The target is a YmaF family protein from a Clostridiaceae bacterium.

Target sequence: MHSHYYLGKTTIDDGHWHNYEGMTSCDPSDPHHTHHMDGKTSLDDGHVHDYHNQTGPAIYIGGKHYHMYCAITKAADGHVHKYEDSTDMYHDEYFKKCPPCNAQCK

Starting binder: SRRMRRILNLQYEMDKEPKYDKVKERILQIYARTLYMAMKEGLSAEEAREMFIRNLMENIGEAYRRDPKVKRFMDLMIEDFVEDYRELQ

The predicted pose of the binder on its target:
Amino acid sequence: MHSHYYLGKTTIDDGHWHNYEGMTSCDPSDPHHTHHMDGKTSLDDGHVHDYHNQTGPAIYIGGKHYHMYCAITKAADGHVHKYEDSTDMYHDEYFKKCPPCNAQCK
Amino acid sequence: SRRMRRILNLQYEMDKEPKYDKVKERILQIYARTLYMAMKEGLSAEEAREMFIRNLMENIGEAYRRDPKVKRFMDLMIEDFVEDYRELQ
């Protein structure tokens, strides 16, 4: 079980953009696994957007992997934003992440 | 591998201080983003290396870049990146 960090900026829509940041869902490292992203953007222009999406399948290199994602926020204040980026790189040994997927890991 | 052991040892030291948590994650996100884009653009290994260094300099604050542990981690990630990129070529 593992998760990935993500950080990005939405498209500019309605004259502004938002930042978003978080950790994906915890999932097993099966060869073509995906993760879910859920959260709220930064507060900009007086509002936030909820977002919920599934990442693309794991892209492996050198025993490490990452995911790409491409999605659209929920509507707020009469508009939506698109967001597209990568998660961070994960490796079981040298990029290991303990929270939130393992409360015993520290 | 010797490089993997160096990465693990440095991360152990960095993990003792919360101030390194976000900068490590950001470096690893820039790694993945750069790898994807460099592959997509068909860059040479040297061009991809230069793109990764440029992206690190643009996104990691100068105070962090001057921190010896962050500098060492970045150097190790650049080595790791180039080695992996050459394997994909």

All structures and outcomes here are computed predictions, and none has been tested experimentally.

The first round makes Q11V/M77V in the binder. Both original residues touch target F95, and Q11 hydrogen-bonds to the backbone of target Y94. Predicted binding is reduced. V11 touches Y94 without that bond, and V77 has no steady contact, suggesting that valine is too short at these sites.

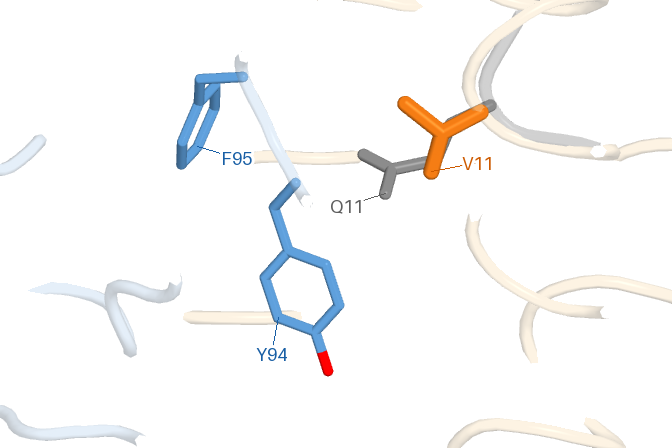
Q11V is shown near target Y94 and F95, with the old side chain gray, the new one orange and target residues blue. Each close-up shows one of several predicted models, with close polar atoms joined by dashes; the text counts only contacts that most of the models share.

The starting binder remains the parent, the best design so far, for E25D/L28G/R33L. E25 touches target Y5, L28 lies against target M89 and F95, and R33 forms a salt bridge with target D85. The combination is predicted to be severely damaging. No reliable binding arrangement emerges, so contacts cannot apportion the blame, though glycine may weaken helix 2.

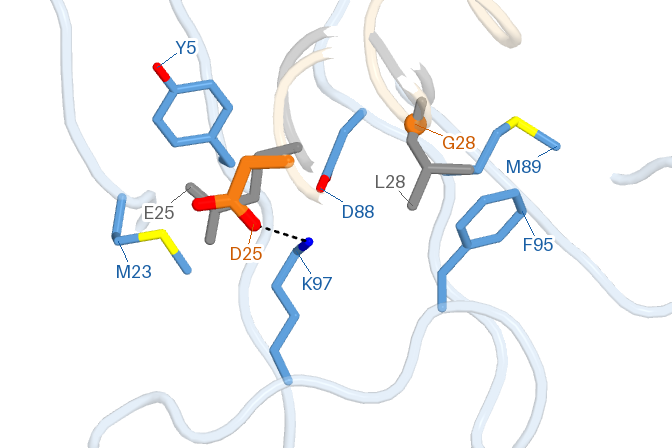
E25D/L28G is shown with target Y5, D88, M89 and F95.

R26A/D80K replaces an arginine resting on target Y5 and L7 and an aspartate bonded to target K64 and Y94. Predicted binding is sharply reduced, and the binder's placement becomes uncertain. Repulsion between the new lysine and target K64 is one plausible contributor.

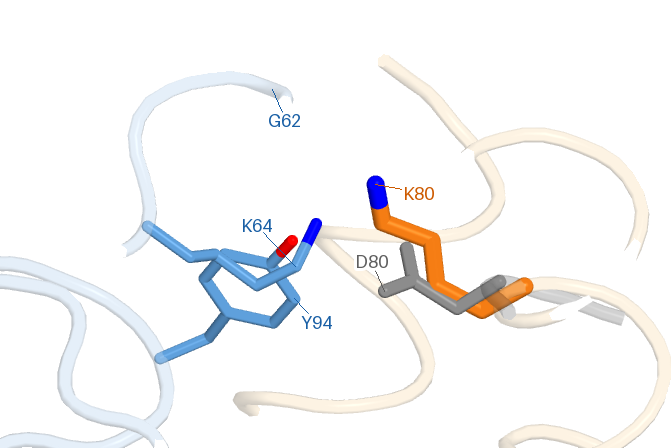
D80K is overlaid on the parent's pose near target K64 and Y94.

In R26V/Q29H/M77V, R26 starts against target Y5 and L7, Q29 hydrogen-bonds to target D85 and S86, and M77 touches target F95. These edits are predicted to destabilize the complex. H29 bonds to the target backbone at L7 and S86, but V26 only grazes Y5 and V77 loses contact. The lost packing probably outweighs any gain.

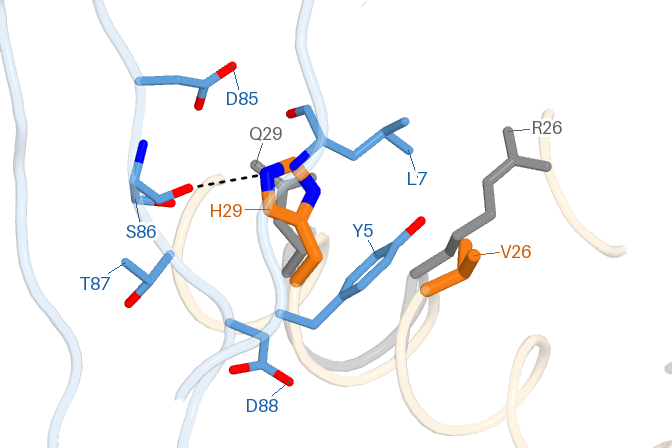
R26V/Q29H appears beside target Y5, L7, D85 and S86.

D21E/K22R changes an aspartate with no steady target contact and a lysine that touches target Y5 and pairs with target E21. Predicted binding is improved, and this variant becomes the parent. R22 keeps the same partners and binder E21 makes no lasting contact, so the contacts do not explain the gain.

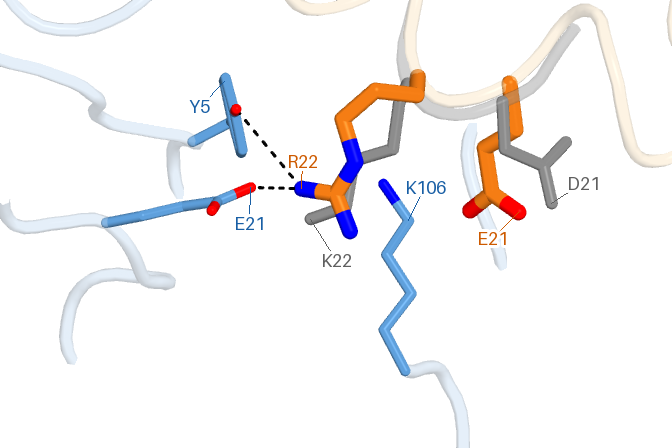
D21E/K22R is shown with target Y5, E21 and K106.

R33E/D84N alters two salt bridges, from R33 to target D85 and from D84 to target K64; D84 also touches target I61. The pair is predicted to destabilize the complex greatly, leaving no dependable structure. Glutamate probably repels D85, while neutral asparagine cannot form a salt bridge.

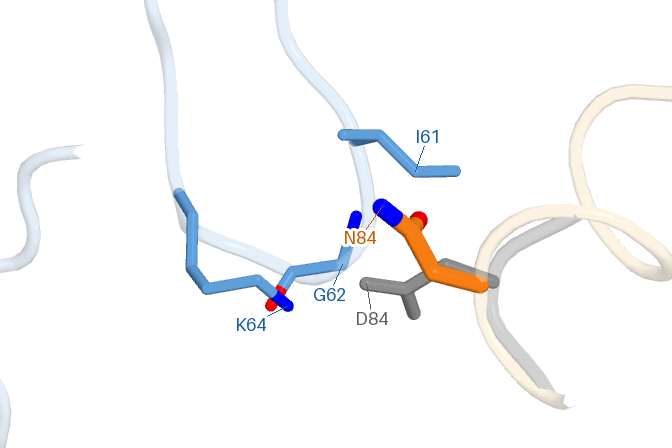
D84N is overlaid on the parent's pose beside target I61 and K64.

K24E/R33E combines the same edit opposite target D85 with one at a lysine lacking steady target contact. Predicted binding is again greatly reduced, with no trustworthy placement. The shared charge reversal makes R33E the likely culprit, although neither round isolates it.

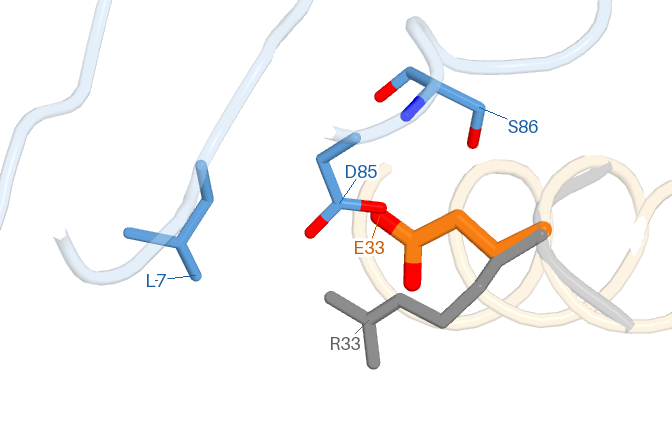
R33E is overlaid on the parent's pose near target L7, D85 and S86.

Next comes I7H/L28I. I7 touches target Y94, while L28 contacts target M89 and F95 and shares a backbone hydrogen bond with M89. The edits are predicted to be highly damaging, and the complex is too uncertain to read. A more polar residue at 7 or a β-branched one at 28 could disturb packing.

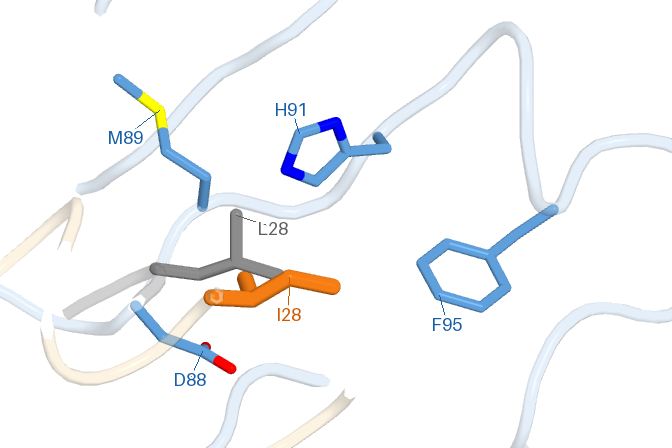
L28I is shown among target D88, M89, H91 and F95.

R22S/L28P/Y36T spans helix 2, where R22 meets target Y5 and E21, L28 meets target M89 and F95, and Y36 covers target Y66 and M68. Predicted binding is reduced. P28 retains leucine's contacts, including the backbone bond, but S22 disengages and T36 reaches only M68. Those losses may matter alongside any helical strain from proline.

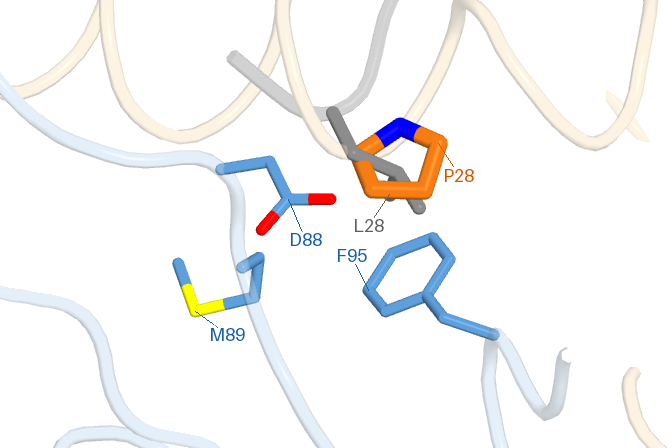
L28P appears with target D88, M89 and F95.

L8A/L28F/A32L resizes three nonpolar residues: L8 on target Y94, L28 on target M89 and F95, and A32 on target Y66. The set is predicted to destabilize the complex severely. Without a credible arrangement to inspect, crowding at 28 and 32 is only a possible cause.

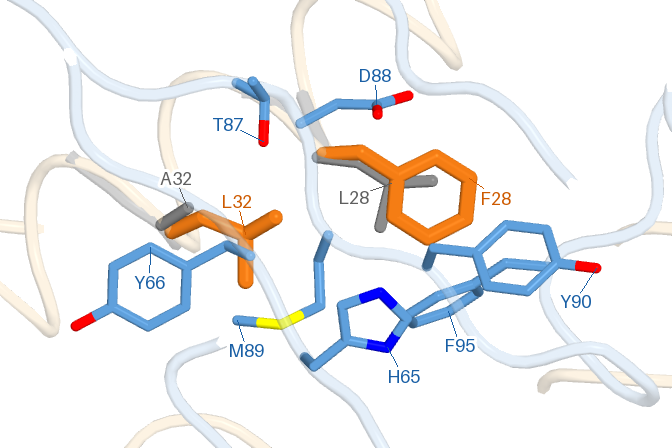
L28F/A32L is overlaid on the parent's pose near target Y66, M89 and F95.

M4L/Y36L puts leucine where M4 touches target Y94 and Y36 touches target Y66 and M68. Predicted binding is strongly reduced. Both leucines keep those partners, and binder A32 adds target M89, so the contacts offer no explanation. Leucine may simply fit less well than the flat ring or flexible methionine.

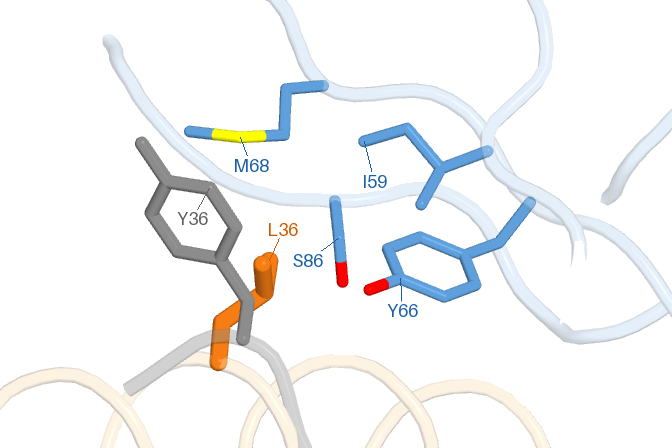
Y36L is shown beside target Y66 and M68.

Q11H/L28N replaces the glutamine bonded to target Y94's backbone and the leucine against target M89 and F95. This is predicted to be very damaging. H11 touches Y94 without the bond, while N28 keeps M89 and hydrogen-bonds to target H91. Binder L35, Y36 and M77 lose target I61, Y66 and F95 respectively, suggesting a wider loosening of nonpolar packing.

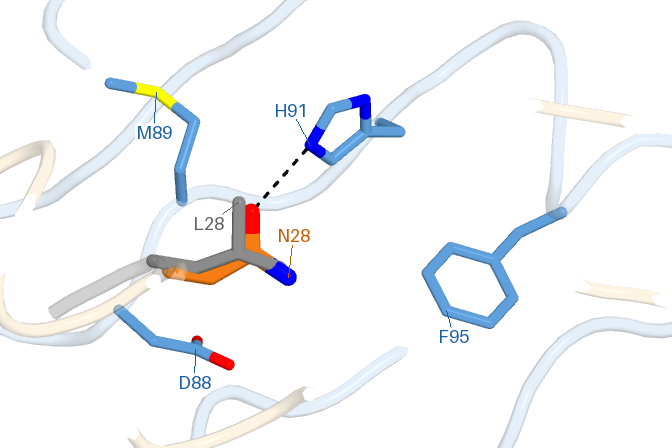
L28N appears among target D88, M89, H91 and F95.

E25D/D80F edits the glutamate on target Y5 and the aspartate paired with target K64. Predicted binding is greatly reduced, and the binder has no well-defined placement. Phenylalanine cannot keep the salt bridge, and the shorter D25 may miss Y5; either could contribute.

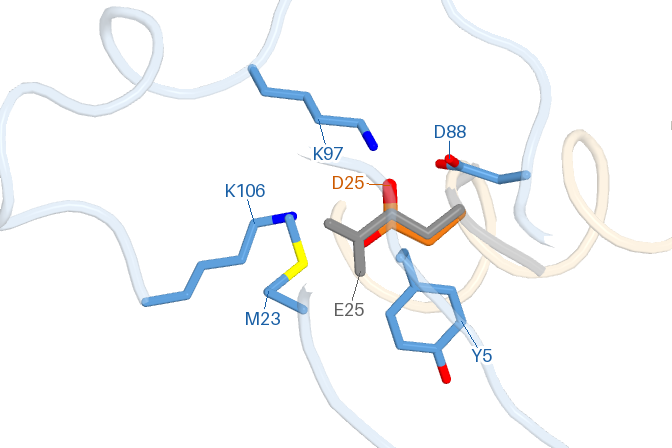
E25D is overlaid on the parent's pose near target Y5, M23 and D88.

Q11M/R26K changes the glutamine bonded to target Y94's backbone and an arginine touching target L7. Predicted binding is greatly improved, making this the new parent. M11 lies against target H91 and Y94, and K26 against target Y5 and L7. Binder Y12 gains target F95 as L28 and M77 release it, and binder E21 pairs with target K96. Flexible, nonpolar methionine may suit the two rings, but the edits' effects cannot be separated.

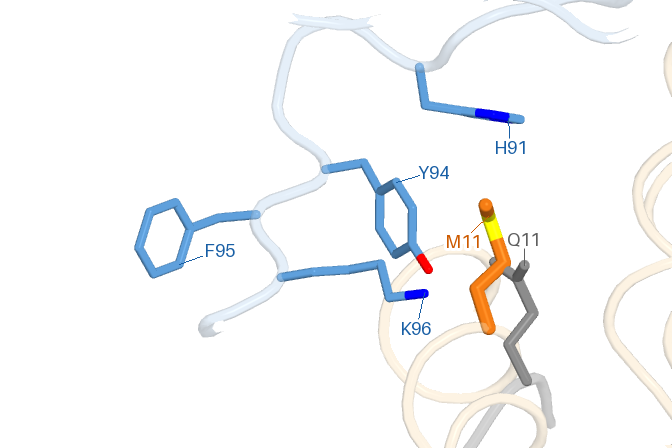
Q11M is shown with target H91, Y94, F95 and K96.

In Y12K/R22K, the outgoing tyrosine touches target Y94 and F95 and bonds to F95's backbone, while the arginine meets target Y5 and E21. The pair is predicted to destabilize the complex substantially. K22 preserves both contacts, whereas K12 holds none. Losing the ring is a likely cause, though lysine at 22 also undoes part of an earlier favorable pair.

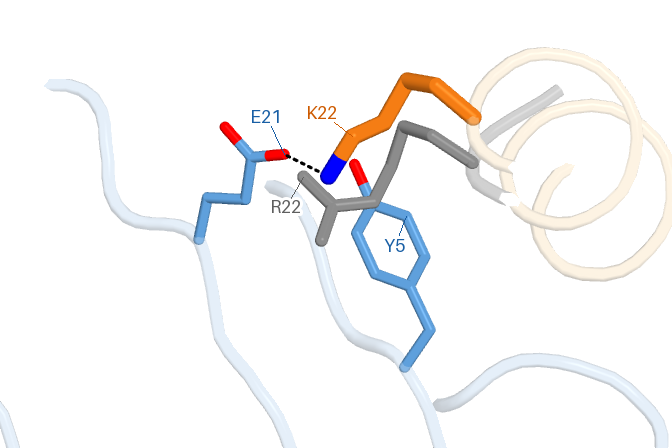
R22K appears beside target Y5 and E21.

E25M/Q29N/K71R follows. E25 touches target Y5, Q29 bonds to target D85 and S86 and touches T87 and D88, and K71 has no steady target contact. The set is predicted to be advantageous and is carried forward. M25 spans target Y5 and M23, N29 hydrogen-bonds to the target backbone at L7, S86 and T87, and binder D15 pairs with target K96. Both added nonpolar packing and the shorter amide's fit to the backbone may help.

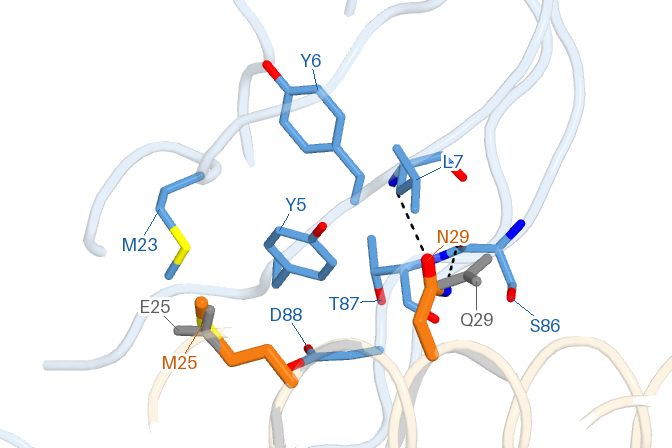
E25M/Q29N is shown with target Y5, L7, M23, S86 and T87.

K26Y/L88I exchanges the lysine on target Y5 and L7 and the leucine on target I61. Predicted binding is essentially unchanged, so the parent stays. Y26 keeps only L7, I88 keeps I61, and binder N29 loses its bond to L7 while A32 gains target D88. These shifts may roughly cancel.

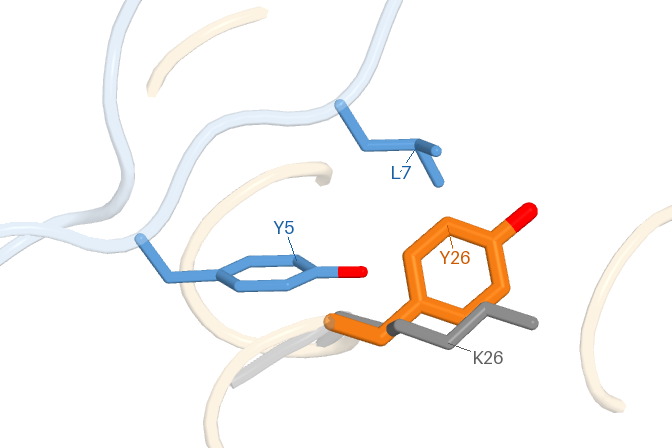
K26Y appears next to target Y5 and L7.

M4L/L8Y alters helix 1, where M4 touches target H91 and L8 touches target E93 and Y94. The edits are predicted to be tolerated, with no clear gain, and are not kept. L4 loses contact, but Y8 reaches H91 as well as E93 and Y94, perhaps compensating.

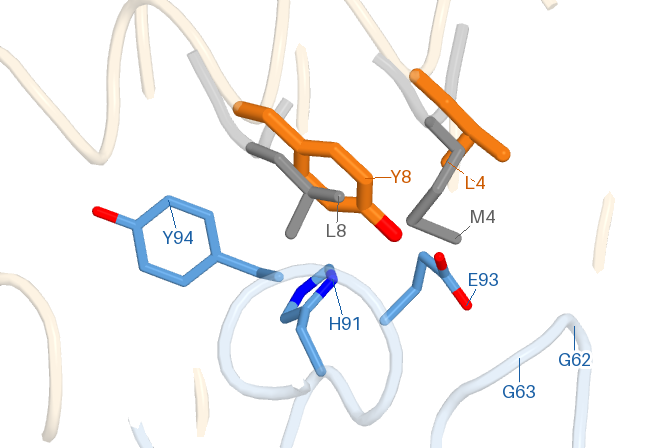
M4L/L8Y is shown near target H91, E93 and Y94.

The best design overall carries Q11M/D21E/K22R/E25M/R26K/Q29N/K71R, and its predicted binding is greatly improved over the start.

Final binder: SRRMRRILNLMYEMDKEPKYERVKMKILNIYARTLYMAMKEGLSAEEAREMFIRNLMENIGEAYRRDPKVRRFMDLMIEDFVEDYRELQ

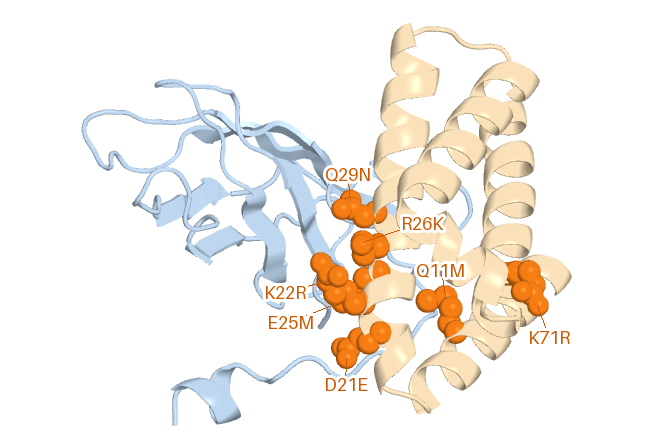
The whole final complex is shown with the target pale blue, the binder pale orange and side chains that differ from the start as orange spheres.

The predictions favor an interface centered on binder helix 2, although edits always come in groups, so each positional preference is an inference. That helix offers arginines at 22 and 33 to target E21 and D85, methionine at 25 to target Y5 and M23, and asparagine at 29 to the target backbone. It keeps leucine at 28 on target M89, a small alanine at 32, and tyrosine at 36 over target Y66 and M68. Helix 1 does best with methionine at 11 and tyrosine at 12 against the target's H91–F95 loop, and helix 4 with acidic residues at 80 and 84 beside target K64. There appears to be room for lysine or tyrosine at binder position 26, leucine or tyrosine at 8, and leucine or isoleucine at 88.

The predictions disfavor combinations that remove or reverse the binder's charges at 33, 80 or 84, replace L28, enlarge A32, shorten E25 or M77, or give up the aromatic rings at 12 and 36.